The target was a putative quinol monooxygenase from Paracoccus.

Target sequence: MYKFIITIDCQPGTRSQILARAPAAQAATRAEPGCLAYDFYTCTDDPERLVFVETWKDRAAHDFHMEQPYTKAFIAFHEQFHRHFTFETINVAG

Starting nanobody, numbered sequentially along the chain: QVQLVESGGGLVQPGRSLRLSCAASGYDIKFFIAAWYRQAPGKQRELVASINGRGNTNYADSVKGRFTISRDNGKNTVYLQMNSLKPEDTAVYYCNVVLGRYWGQGTQVTVSS

Structure prediction before any mutation:
């Protein structure tokens, strides 16, 4: 099992466009057999910050997710609005 | 299995050029951001250059005007052209794609007289 935490600082005024598409992305991704969690968070005091928290059963589950057309479309859509991002991987030792 | 393989590193004299390549397999990277990072001994890994799926680029101030990131989507490959190399550019250079999801194992660049 491992978890990804992706923190995004959006271009001013663009976070709402990403959030408008989040329900569809979450519904499709949560239906995948290996998706344990797929959640989006906002910072209470930063209107430009968005955090994706993803939890996968294994590497194969993440690879399956990355091949889906809706995943590719969603990532290609929201990355155009990033000013900056960080990516953290947490491996939960079995 | 997604793999990123960096190549093109080496030992060169100051003022010379190198071209790094990052060949991706197992995933089509053309729609996504790709980046080069570097890490010198005793330092934190730092962003060098990035290119998004639309072709827009960003550079660290220390390399601006000397380095150029580019991509060849037909070859599923990202490049870093490194001109006017300085000893301060000595580092292991890492390729990263899709917002940090995939990393290469790195290629050493050493600039020394």
């Amino acid at each position: 099992m491992y978890k990804f935490i992706i923190t995004i600082d959006c271009q001013p005024g663009t976070r709402s466009q990403i959030l408008a598409r989040a329900p569809a992305a979450q519904a499709a991704t949560r239906a995948e057999p290996g998706c344990l969690a797929y959640d989006f968070y906002t910072c209470t005091d930063d209107p430009e910050r968005l955090v994706f928290v993803e939890t996968w059963k294994d590497r194969a589950a993440h690879d399956f997710h990355m091949e889906q057309p809706y995943t590719k479309a969603f990532i290609a859509f929201h990355e155009q609005f990033h000013r900056h991002f960080t990516f953290e991987t947490i491996n939960v030792a079995g | 299995q997604v793999q990123l393989v960096e190549s093109g590193g080496g030992l060169v004299q100051p003022g010379r050029s190198l071209r790094l390549s990052c060949a991706a397999s197992g995933y089509d990277i053309k729609f996504f951001i790709a980046a080069w990072y570097r890490q010198a001994p005793g330092k934190q890994r730092e962003l060098v250059a990035s290119i998004n799926g639309r072709g827009n680029t960003n550079y660290a101030d220390s390399v601006k005007g000397r380095f150029t990131i580019s991509r060849d989507n037909g070859k599923n490959t990202v490049y870093l052209q490194m001109n006017s190399l300085k000893p301060e550019d000595t580092a292991v250079y890492y390729c990263n794609v899709v917002l940090g999801r995939y990393w290469g194992q790195g290629t050493q660049v050493t600039v020394s007289s």

All structures and outcomes below were computed rather than measured, and real binding may differ.

The first swap, R101M in the binder's CDR3, was computed to be unfavorable. The arginine had formed a salt bridge with target E54 and a hydrogen bond to target H62, while lying against the target's M66 and F87. Methionine could not be placed reliably. It is long but lacks charge and hydrogen-bond donors, which suggested that this site needed the polar tip of arginine.

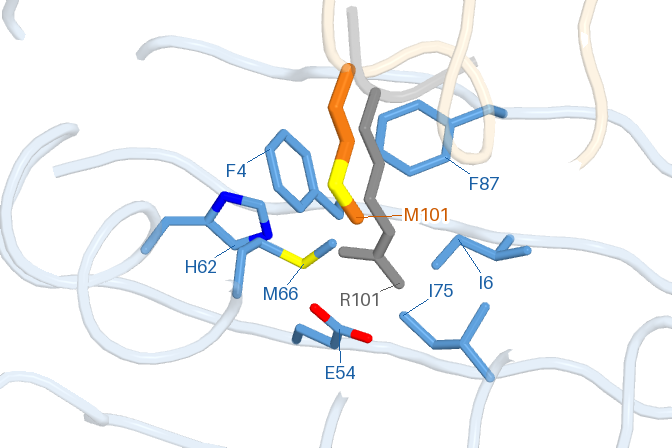
R101M near target E54, H62, M66 and F87, with the old side chain in gray, the new one in orange and target residues in blue. In every panel, a dashed line is a polar contact in that particular model; the discussion ignores those that don't recur across predictions.

I33V, in CDR1, was predicted to be tolerated, with no clear change. Both residues touched target E79 and hydrogen-bonded to it through their own backbone, so the extra carbon of isoleucine apparently contributed little. The starting design remained the parent.

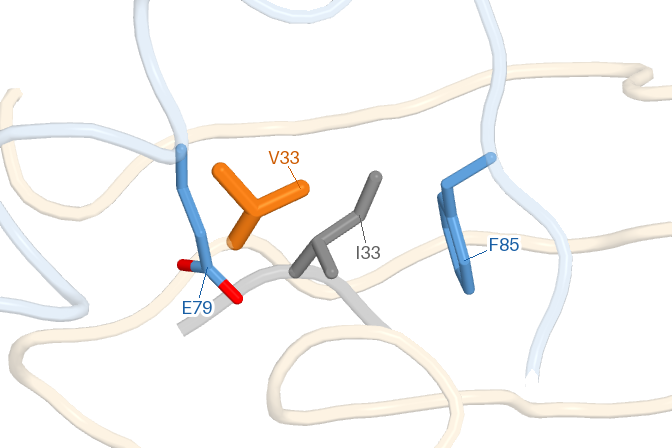
I33V beside target E79 and F85.

Combining I33V with N56Y in CDR2 gave a better predicted binder. N56 had made no lasting contact, whereas the larger tyrosine reached target R83. The nanobody shifted, bringing V33 against target H82 and F85, binder F31 and F32 against target A76, and framework Y37 against target F87. Binder Y27 lost its contacts with target M66 and E67. Since I33V alone had been neutral, the gain probably came from the tyrosine or from the pairing. Both swaps were carried into the new parent.

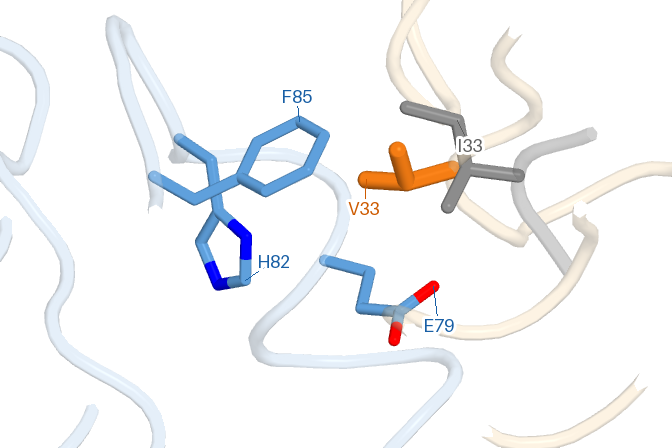
I33V among target E79, H82 and F85.

With R54L in CDR2 and R101Q in CDR3, the modelled interaction became much weaker. In the parent, R54 hydrogen-bonded to target Q80, and R101 engaged target E54 and H62. Neither replacement had a dependable position. Leucine cannot make a side-chain hydrogen bond and glutamine cannot make a salt bridge, so either loss could have contributed.

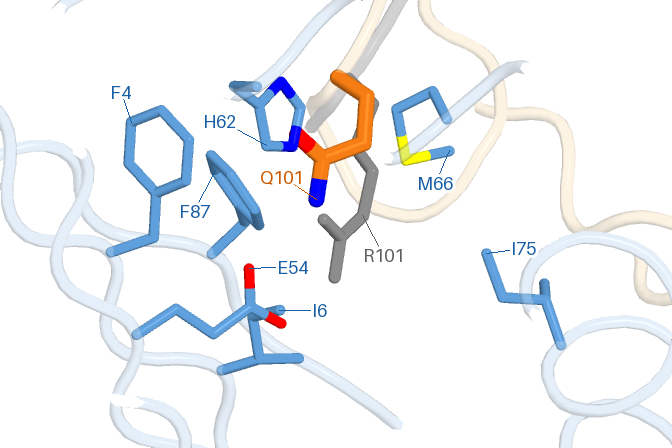
R101Q with target F4, E54, H62 and M66.

The CDR2 swap N52S was predicted to be severely damaging. The asparagine had rested on target Q80 and hydrogen-bonded to the target backbone at Q80 and H82. The variant's binding geometry was uncertain, but serine was plausibly too short to make the same bonds.

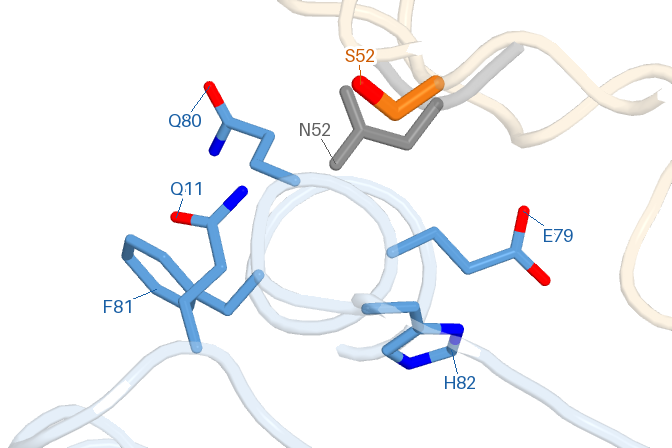
N52S, superimposed on the parent's pose, near target Q80, F81 and H82.

A variant carrying N52Q and the reversion Y56N was a poorer predicted binder. Neither new residue could be located with confidence. Glutamine kept the amide but extended it by one carbon, perhaps spoiling its fit to the target backbone, while the reversion removed the ring that had lain on target R83. The two effects could not be separated.

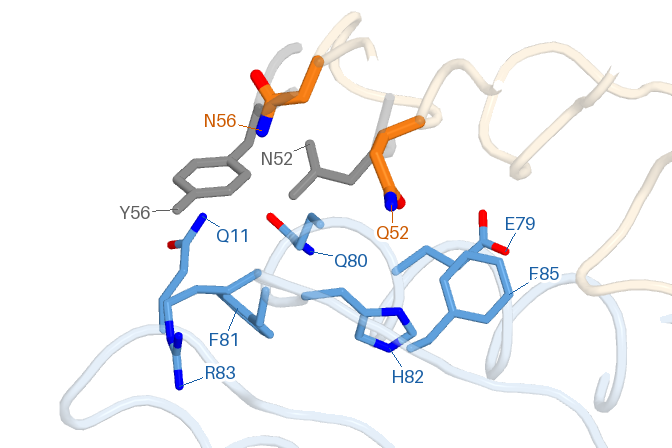
N52Q and Y56N alongside target Q80, H82 and R83.

S50Y, in CDR2, was predicted to diminish binding. The serine had touched target F85; tyrosine instead lay along target H82, R83 and H84 and hydrogen-bonded to the backbone there. Binder Y37 and N58 also gained hydrogen bonds, but binder G53 lost its backbone bond to target E79, and binder F31 and Y37 left target A76 and F87, respectively. The bulky ring may have won its new contacts at the expense of more useful ones.

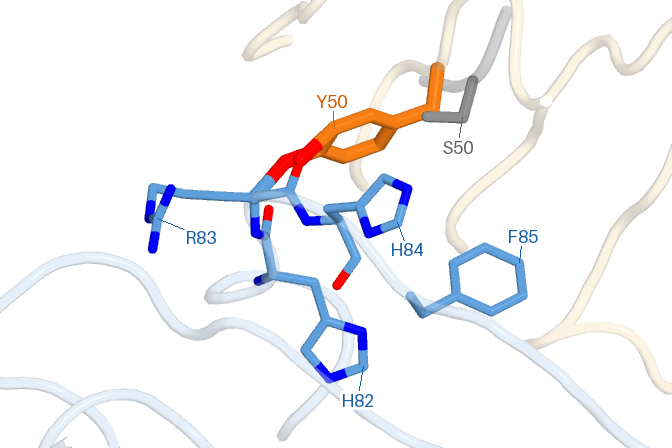
S50Y against target H82, R83, H84 and F85.

Together, Y27T in CDR1 and R54F in CDR2 were computed to be strongly unfavorable. Y27 had leaned on target K72, and R54 had bonded to target Q80. No trustworthy arrangement emerged for their replacements. The shorter reach of threonine, the missing polar group of phenylalanine, or both might have been responsible.

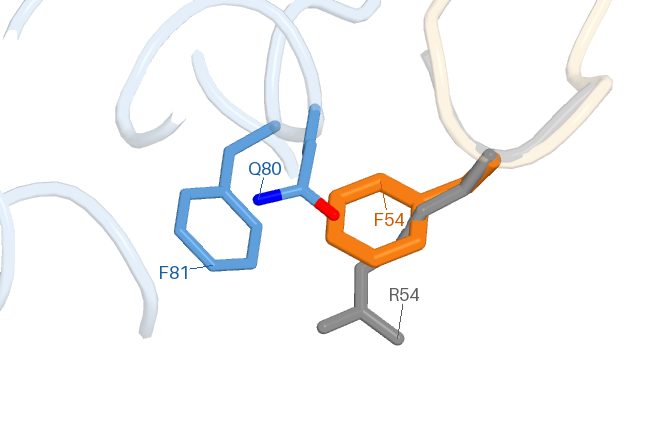
R54F, overlaid on the parent's pose, beside target Q80 and F81.

Pairing S50Y with R54G weakened the modelled interaction. This time the tyrosine only grazed target H82, in place of the serine's contact with target F85, and glycine offered nothing to replace the bond to target Q80. Target F87 gained a contact with binder R101 but lost those with framework Y37 and W103. Both variants with Y50 had thus fallen short, consistent with a preference for a small residue there, and the parent was unchanged.

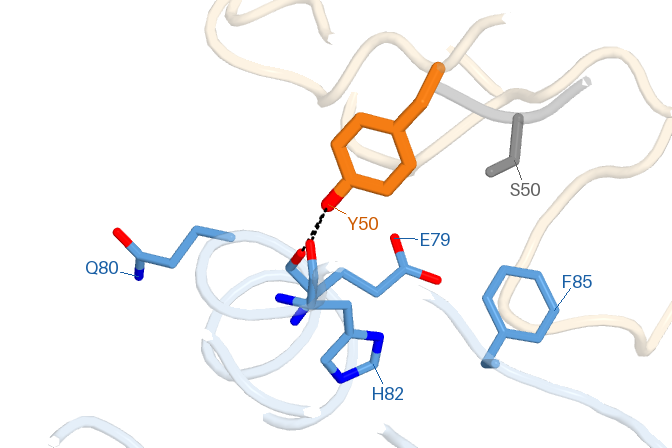
S50Y near target Q80, H82 and F85.

F32Y, in CDR1, was predicted to boost binding. The ring kept its contacts with target I75, A76 and E79, and the residue now hydrogen-bonded to the backbone of target K72. Binder L99 lost contact with target E79, evidently an affordable cost. The added hydroxyl probably helped by supplying a polar bond while preserving the ring's fit against the helix. This variant became the parent.

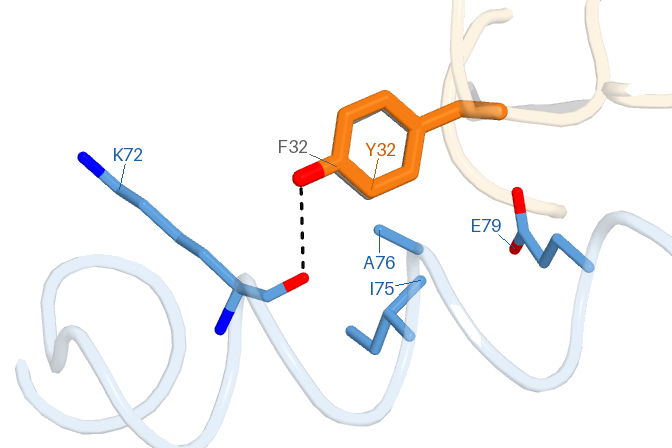
F32Y with target K72, I75, A76 and E79.

The combination of F31N in CDR1 and L99M in CDR3 was predicted to be advantageous. Asparagine touched target A76, as phenylalanine had. Methionine retained leucine's contacts with target I6, H82 and F85 and also reached target I8 and E79. Its longer, flexible chain may have fitted this largely nonpolar patch more closely, although neither swap was tested alone. Both were kept.

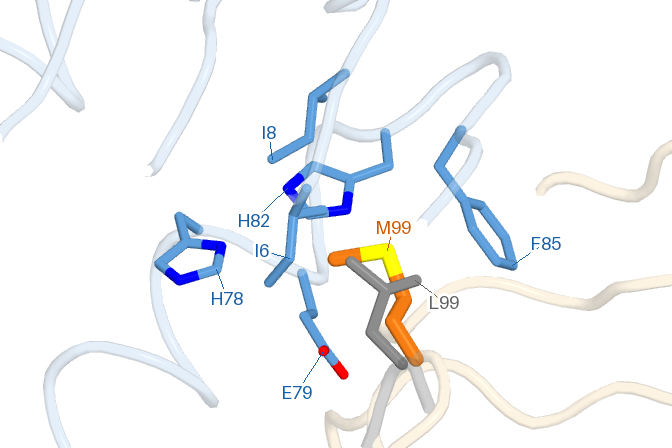
L99M among target I6, I8, E79, H82 and F85.

G53V, in CDR2, produced a far poorer predicted binder. The glycine's backbone had hydrogen-bonded to that of target E79, and the valine variant had no well-defined placement. Glycine allows close approach and unusual backbone angles, either of which a branched side chain could have prevented.

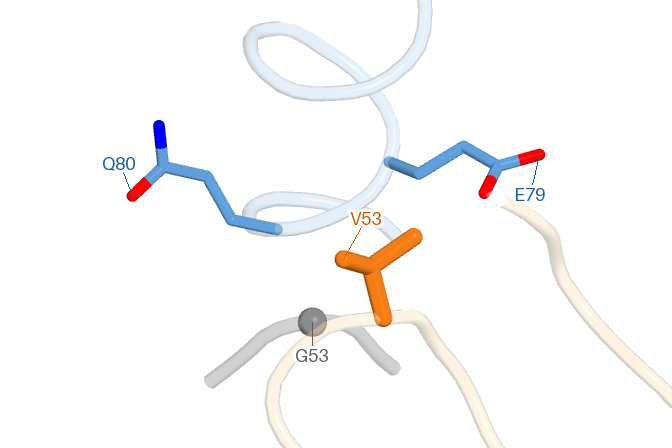
G53V next to target E79 and Q80.

Y56W with R101K was predicted to diminish binding sharply. The parent's contacts, from Y56 to target R83 and from R101 to target F4, E54, H62 and M66, gave way to an uncertain pose. Lysine preserves the charge but not the flat, multiply hydrogen-bonding tip of arginine. A need for that group would fit every swap at position 101, though the larger tryptophan might also have interfered.

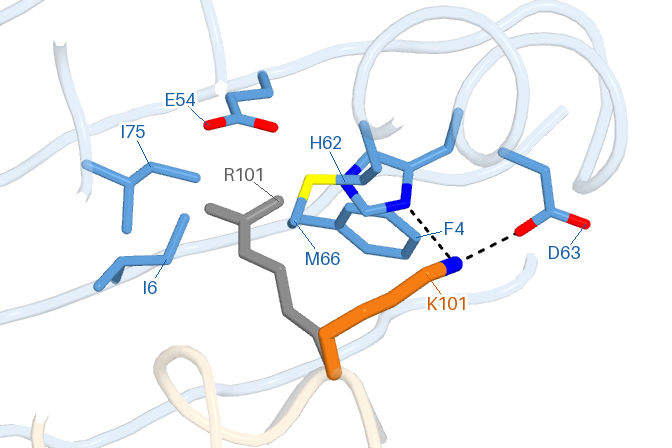
R101K near target F4, E54, H62 and M66.

The modelled interaction grew stronger with Y102F in CDR3. Both rings lay against target M66, so the contacts did not explain the gain. The swap joined the parent.

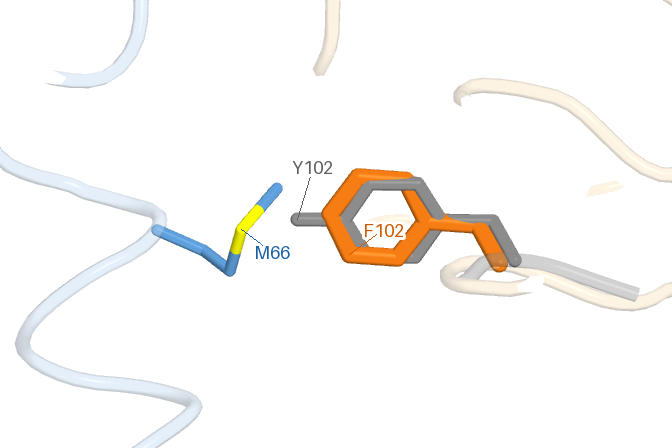
Y102F beside target M66.

At the same position, F102E was computed to be highly unfavorable. The ring that had covered target M66 was gone, and glutamate could not be positioned reliably. The order of phenylalanine, then tyrosine, then glutamate suggested that the target methionine favored a nonpolar neighbor.

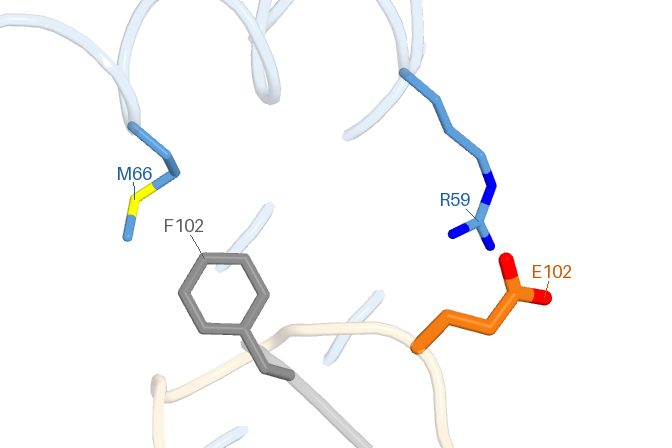
F102E, placed on the parent's pose, with target R59 and M66.

A variant with N31G in CDR1 and Y56P in CDR2 was a much poorer predicted binder. Glycine only brushed target A76 and E79, and proline lost the tyrosine's contact with target R83. Binder N58 also lost its hydrogen bond to that residue's backbone, while binder S50 and N52 no longer lay against target F85 and H82, respectively. New contacts from binder Y27 and V98 to target M66 did not compensate. Proline may have distorted CDR2, but a contribution from the glycine could not be excluded.

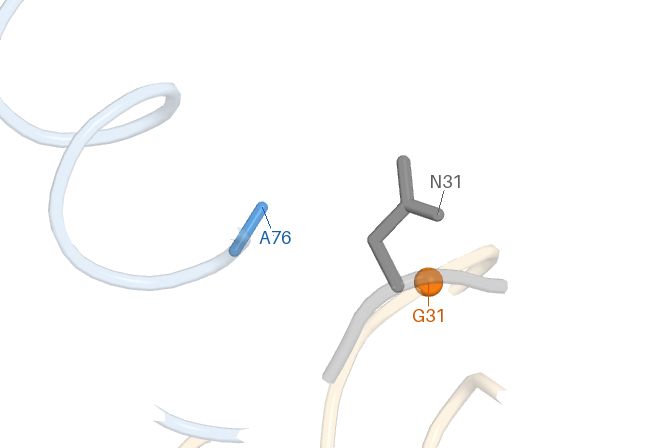
N31G beside target A76.

The best design carried F31N, F32Y, I33V, N56Y, L99M and Y102F. It was a far better predicted binder than the starting nanobody, and its interface was modelled with confidence.

Final sequence: QVQLVESGGGLVQPGRSLRLSCAASGYDIKNYVAAWYRQAPGKQRELVASINGRGYTNYADSVKGRFTISRDNGKNTVYLQMNSLKPEDTAVYYCNVVMGRFWGQGTQVTVSS

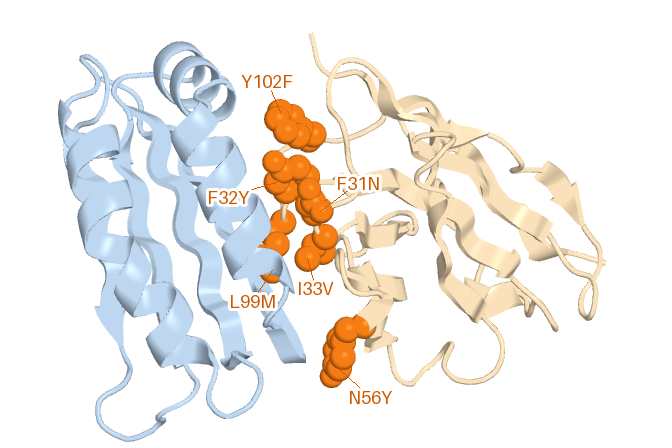
The whole final complex, with the target in pale blue, the binder in pale orange and the side chains that differ from the start as orange spheres.

Against this target, the predictions favored a binder that kept its precise polar contacts: R101 for target E54 and H62, N52 for the target backbone around Q80, and a glycine at position 53 near target E79. Around these, they favored close packing by Y32, whose ring lay on the target helix with a hydrogen bond to its K72 backbone, and by the nonpolar F102 on target M66. Binder Y56 on target R83 and a flexible, hydrophobic M99 near target I8 and F85 also appeared useful, although each arrived with another swap.

The predictions disfavored replacing binder R101 or N52, even with similar residues, adding bulk at binder positions 50 or 53, and placing a negative charge at 102. Every variant that lost binder R54 or Y56 also fared worse, though always with a second swap present. Overall, they favored modest refinements of packing that left the main polar contacts in place.